Nanobody substitutions against a Roseovarius DUF3253 protein

The target is a DUF3253 domain-containing protein from Roseovarius sp., possibly a single domain of it: MARYLWAMSVTRERIAEEVVRLCEARGPGKTVCPSEVARALEAGEAAWRALMPEVREVAVALAREGRIAVYRKGRVVSDPEAGGPIRLGLPRG

The starting nanobody, numbered sequentially along the chain, is: QVQLQESGGGSVQAGGSLTLSCAASGYISSIGHMGWFRQAPGKENEGVAAINVHSGSTTYADSVKGRFTISRDNAKDTVYLRMNSLKPEDTAIYYCASLVLDVSTLKEKVYWGQGTQVTVSS

Here is the predicted structure of the unmutated complex.
């Protein structure tokens, strides 16, 4: 009942699931661009571009929990909010 | 842990207006959506309006479309419900709710406020 108004929207749960799924599908040692996540969830360009800030925030939260890692130029980033391009991938062991 | 504090409820004549506010505090960085729900006496809780606090995308129940507007502040920790053209059937306790992702379980959790009474007299 309480969730039906937002049931058809792209929620943070859906974003988190897609981030993990794409990182796992890509495999160890490889990475995914955040825009691949957004485009998997929204078909229209305006819609997936609007999703990008939330994708980035969810990815950072997942990385802080150790579920994925955020990479910049092939190295794990400790502060992904510093700006610039990032990539998402499985944590290195 | 997210805490929600509603304000702005009260009594108004039919045709009048009220604006409800809901301030979120605590671990608010995890909130994806906020919304308003209401429960009238003898009825089930129903969704009224919801907003994705990041994209600004909104959804409304059919019974309030064109009369109610949900919006958010710049800090994305407060949402508002502007209620115009109020009717006696809008009388209810209005609850603020936030939808939060628990990244450890990948499940959403809903946090609720205590509710604020809106009474619309004919």
């Amino acid at each position: 009942m309480a969730r039906y108004l937002w049931a058809m929207s792209v929620t943070r749960e859906r974003i988190a699931e897609e981030v993990v799924r794409l990182c796992e599908a890509r495999g160890p040692g490889k990475t995914v661009c955040p825009s691949e996540v957004a485009r998997a969830l929204e078909a229209g360009e305006a819609a997936w571009r609007a999703l990008m800030p939330e994708v980035r925030e969810v990815a950072v939260a997942l990385a802080r929990e150790g579920r994925i890692a955020v990479y910049r130029k092939g190295r794990v980033v400790s502060d992904p909010e510093a700006g610039g391009p990032i990539r998402l991938g499985l944590p290195r062991g | 842990q997210v805490q929600l504090q509603e304000s702005g409820g009260g009594s108004v004549q039919a045709g009048g207006s009220l604006t409800l506010s809901c301030a979120a505090s605590g671990y608010i960085s995890s909130i994806g959506h906020m919304g308003w729900f209401r429960q009238a006496p003898g009825k089930e809780n129903e969704g009224v309006a919801a907003i994705n606090v990041h994209s600004g995308s909104t959804t409304y129940a059919d019974s309030v479309k064109g009369r109610f507007t949900i919006s958010r502040d710049n800090a994305k920790d407060t949402v508002y419900l502007r209620m115009n053209s109020l009717k006696p059937e809008d009388t209810a306790i209005y609850y603020c709710a936030s939808l939060v992702l628990d990244v450890s379980t990948l499940k959403e959790k809903v946090y609720w406020g205590q509710g604020t009474q809106v009474t619309v007299s004919s």

All structures and effects on binding described here come from computed models of the complex, not from measurement.

The first mutant, H33->P + L106->T, comes out behind the starting design in the prediction. In CDR1, H33 lies against target W6 and T11 and hydrogen-bonds to target S9, while L106 in CDR3 rests on target R67. The mutant cannot be placed reliably on the target, so its contacts are unknown. Proline's restricted backbone or threonine's smaller nonpolar surface could be responsible.

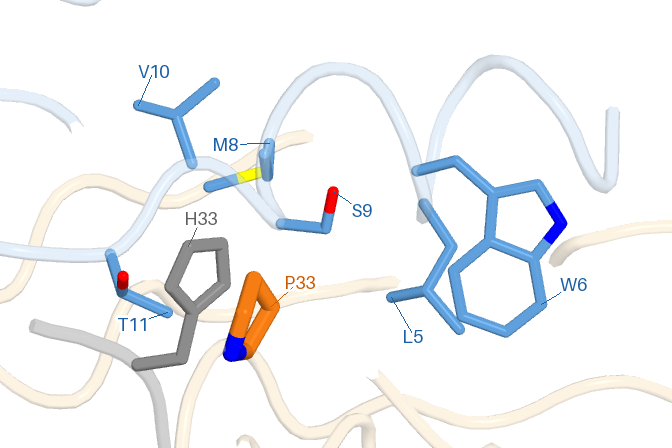
H33->P near target W6, S9 and T11, with the old side chain in gray, the new one in orange and target residues in blue. These views use one predicted model apiece and draw its polar contacts as dashes; the discussion ignores those that don't recur across predictions.

G32->L + G35->P is predicted to diminish binding. Both CDR1 glycines only graze the target, G32 at R12 and E54 and G35 at W6. No dependable complex emerges, but these positions may need glycine's small size or backbone freedom.

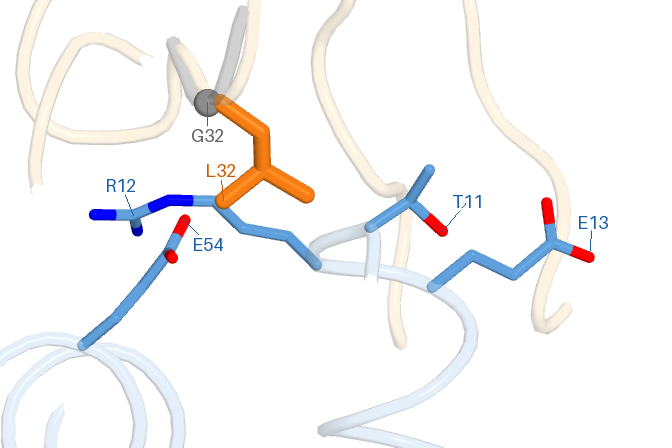
G32->L beside target T11, R12, E13 and E54.

With S29->K + N52->D, predicted affinity is lower. The backbone of S29 hydrogen-bonds to target R12, and N52 in CDR2 to target E54. The new arrangement is uncertain, though aspartate would plausibly replace a hydrogen-bond donor with a negative charge next to that glutamate.

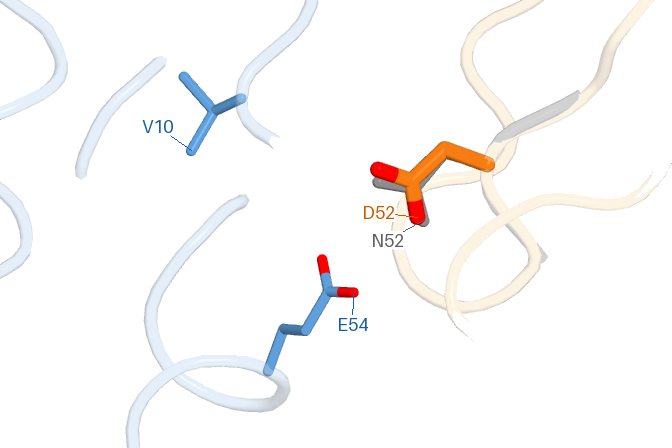
N52->D with target V10 and E54.

H33->N comes out ahead in the prediction and becomes the working design. Asparagine keeps the packing against target W6 and T11 but trades the hydrogen bond to target S9 for one to the backbone of target V10. Binder N52 now bonds to that backbone too, and binder S57 to target E42, although a few contacts with target R12 and T11 lapse. The smaller amide seems to suit the exposed backbone of this target loop.

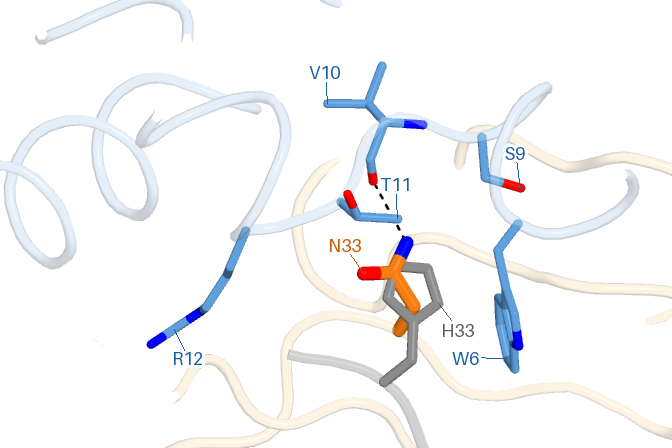
H33->N among target W6, S9, V10 and T11.

For N33->G + L101->A, the modelled interaction gets much weaker. Glycine removes the side chain that reaches target W6, V10 and T11, and alanine shortens a CDR3 leucine lying across target R12 and E13. Either loss could matter, and there is no trustworthy structure of the mutant complex to consult.

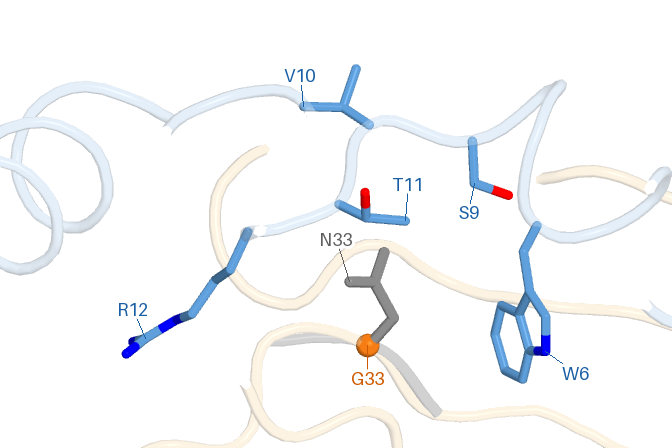
N33->G next to target W6, V10 and T11.

I31->D + H54->N is a far poorer predicted binder. I31 only brushes target R12, whereas H54 in CDR2 hydrogen-bonds to it and leans on target E54. The mutant's placement is unresolved. Asparagine may be too short to do both of histidine's jobs, or a charge at position 31 may disturb CDR1.

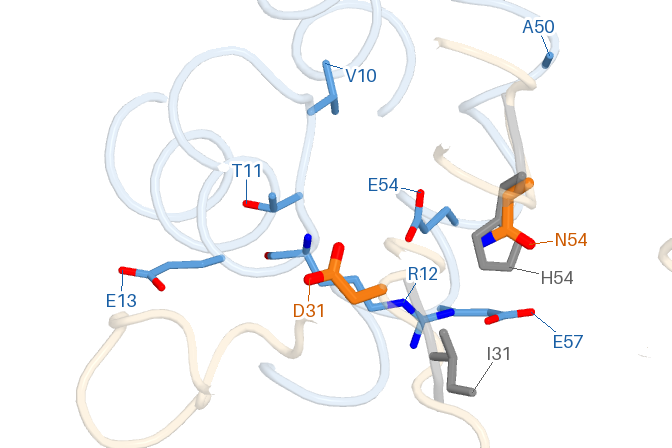
H54->N and I31->D around target R12, A50 and E54.

G32->H falls far behind the working design in the prediction. The glycine makes only marginal contact with target R12 and E54, and the histidine version has no well-defined binding mode. Since this substitution stands alone, it suggests that position 32 lacks room for a bulky side chain or needs a backbone shape that favors glycine.

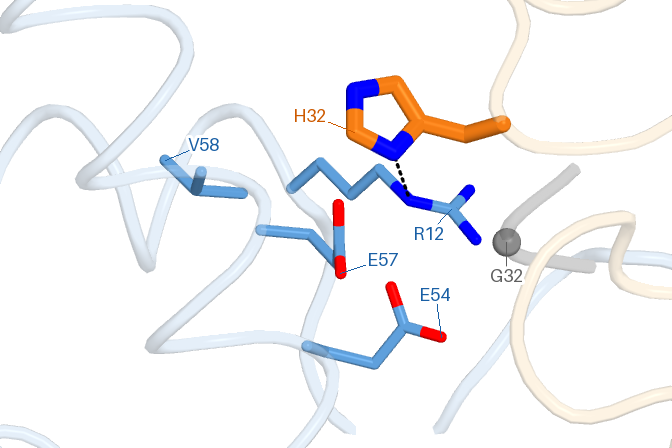
G32->H near target R12, E54, E57 and V58.

L106->I + V110->D is predicted to boost binding, and both substitutions join the working design. Where leucine meets only target R67, isoleucine also reaches target A16 and L62, a nonpolar patch formed by helical residues. V110 has no consistent target contact by this stage, while D110 forms a salt bridge with target R3. Elsewhere, binder H54 regains its packing against target R12 and binder S57 loses its bond to target E42. Both the fuller packing and the charge pair could contribute.

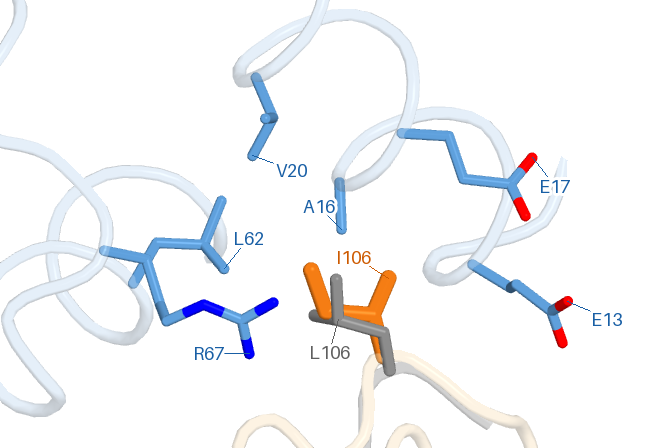
L106->I facing target A16, L62 and R67.

Predicted affinity is much lower with L101->H + K107->T. L101 covers target R12 and E13, while K107 hardly reaches target E13. The modelling does not settle on a complex. A polar ring may fit the aliphatic stems of those target residues less well than leucine, but an effect of T107 cannot be excluded.

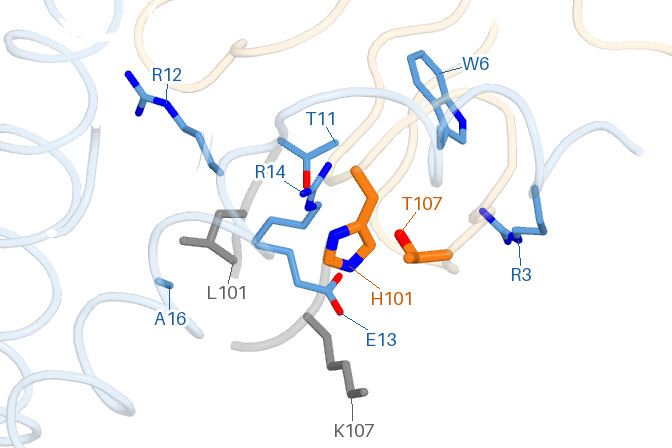
L101->H and K107->T beside target R12 and E13.

L99->F makes the modelled interaction much weaker. In the working design, this CDR3 leucine nestles against target W6 and T11. No reliable contacts are available for phenylalanine, but its larger, rigid ring probably does not fit the same space.

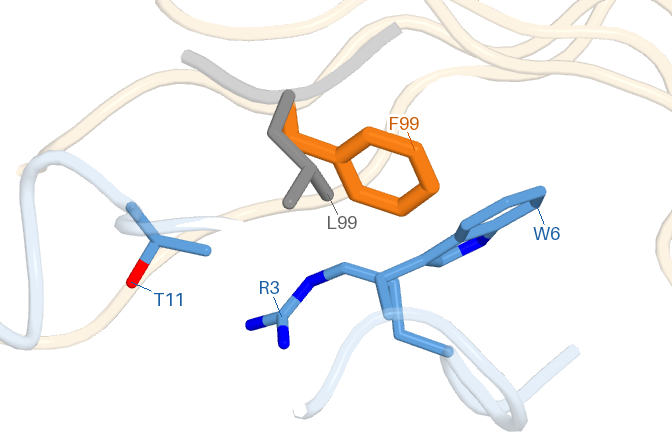
L99->F with target R3, W6 and T11.

N52->S + L99->N is predicted to diminish binding sharply. N52 bridges the target's V10 backbone and E54 with hydrogen bonds, and L99 supplies nonpolar surface to target W6 and T11. How the mutant would sit is unclear. Serine may be too short for the bridge, and asparagine too polar beside the tryptophan.

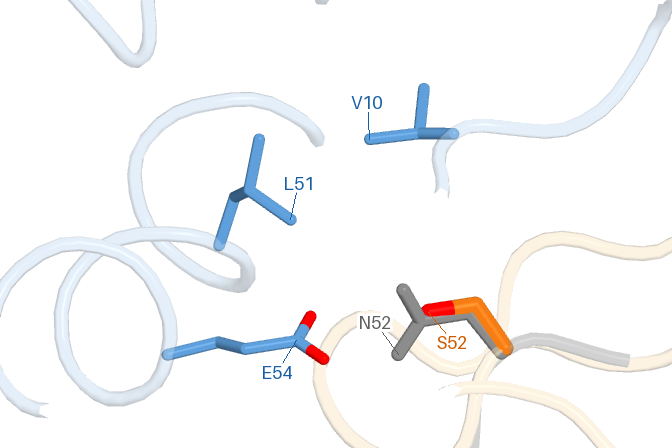
N52->S near target V10, L51 and E54.

V103->I + K107->S comes out far behind in the prediction. V103 in CDR3 fits against A61, L62 and E65 on a target helix, while K107 just skims target E13. The mutant yields no convincing complex. An extra methyl group might crowd the helix, or the lysine might help by offsetting negative charge around target E13, which would also fit the K107->T mutant.

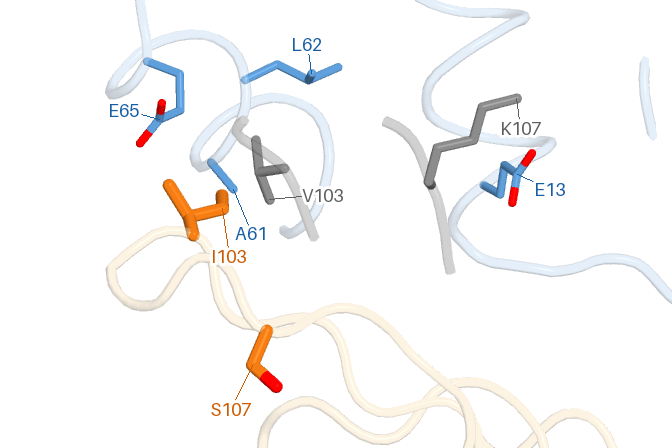
V103->I and K107->S with target E13, A61, L62 and E65.

I106->V gives a poorer predicted binder. Valine keeps target L62 but no longer reaches target A16 or R67. Other contacts shift as well: binder S55 and S57 gain hydrogen bonds to target E42, while binder H54 and L101 lose packing against target R12 and E13, respectively. The new bonds apparently do not make up for the reduced packing.

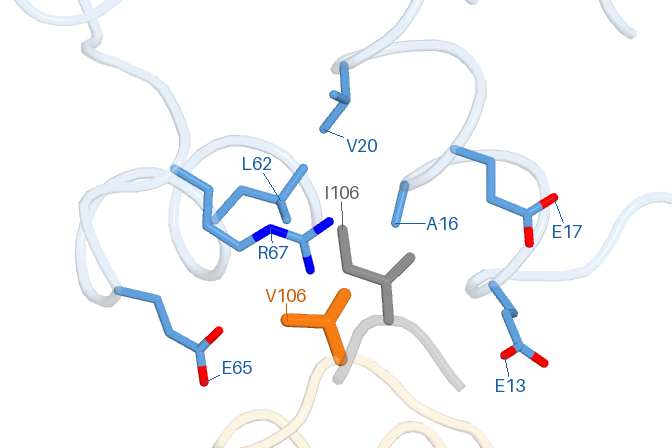
I106->V beside target A16, L62 and R67.

With G32->N + E108->A, predicted affinity is far lower. E108 in CDR3 hydrogen-bonds to target T11 and to the backbone of target R12 and E13, despite sitting near the like charge of E13. Alanine cannot make those side-chain bonds. However, the mutant's position on the target is uncertain, and replacing G32 with histidine is already very costly alone, so the drop cannot be assigned to position 108.

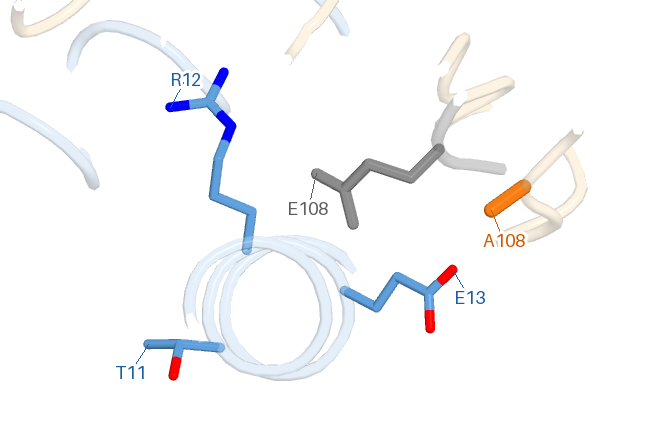
E108->A next to target T11, R12 and E13.

The modelled interaction gets stronger with S30->G + A50->T, and both are carried forward. At binder position 50 in CDR2, threonine keeps alanine's packing against target L5 and W6 and adds a hydrogen bond to target S9, against which binder T59 now also rests. Position 30 has only glancing contact with target R12 before and after. Binder F37 loses target L5, and binder L99 and E108 lose their contacts with target T11. The new hydrogen bond is a plausible source of the gain, though glycine may also relax CDR1.

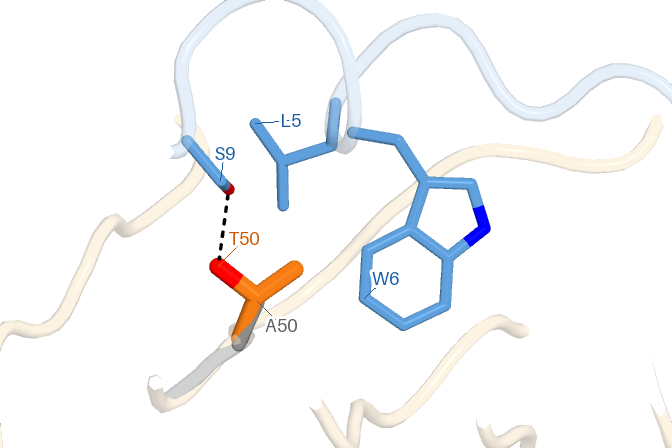
Binder A50->T with target L5, W6 and S9.

I106->T comes out behind in the prediction. Threonine scarcely meets target A16, L62 and R67, all of which isoleucine covers. Binder K107 gains a salt bridge to target E13, and binder L99 and E108 recover target T11, but this seems not to compensate. As with valine, a shorter side chain appears to leave the patch underfilled.

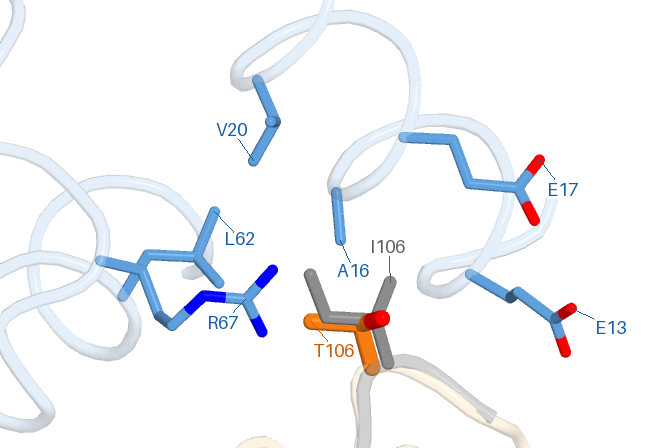
I106->T near target E13, A16, L62 and R67.

The best design overall carries S30->G + H33->N + A50->T + L106->I + V110->D. It is a far better predicted binder than the starting nanobody, and its interface is modelled with confidence. Its sequence is: QVQLQESGGGSVQAGGSLTLSCAASGYISGIGNMGWFRQAPGKENEGVATINVHSGSTTYADSVKGRFTISRDNAKDTVYLRMNSLKPEDTAIYYCASLVLDVSTIKEKDYWGQGTQVTVSS

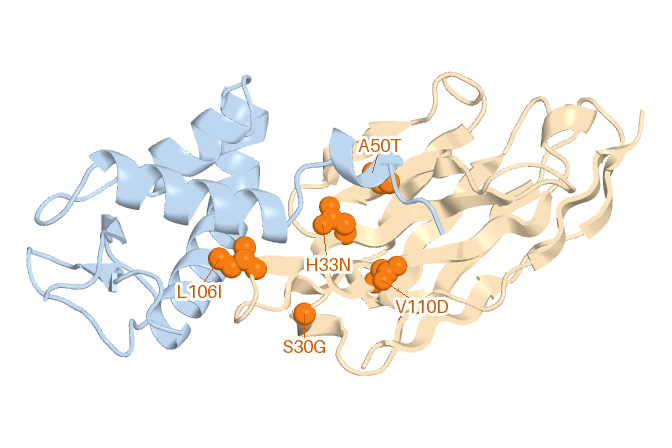
The whole final complex, with the target in pale blue, the binder in pale orange and side chains that differ from the start as orange spheres.

The predictions favor a binder that surrounds target W6 with closely fitting side chains and offers hydrogen bonds to the loop that follows it. Binder N33, F37, T50 and L99 lie against the tryptophan, with leucine preferred to phenylalanine at 99. Compact polar residues suit the loop: binder N33 and N52 bond to the backbone of target V10, and binder T50 and T59 to target S9. Further along, binder N52 and H54 engage target E54, while binder H54, L101 and E108 hold the target's R12 and E13 segment through packing and hydrogen bonds. Positions 52, 54, 101 and 108 are changed only in pairs with other substitutions, so their individual importance is inferred.

Around target L62, the models favor branched aliphatic side chains, with valine at binder position 103 and isoleucine at 106, where it outperforms both valine and threonine. Aspartate at 110 is compatible with improved predicted binding, but its salt bridge to target R3 is not among the final contacts, and neither it nor G30 is tested alone.

The clearest things to avoid, according to the predictions, are a bulky replacement for binder G32, an aromatic ring at 99 and a shorter side chain at 106. The paired substitutions also argue, less firmly, against proline in CDR1, a negative charge facing target E54, removing binder K107, and trimming the side chains that bond to the target's backbone.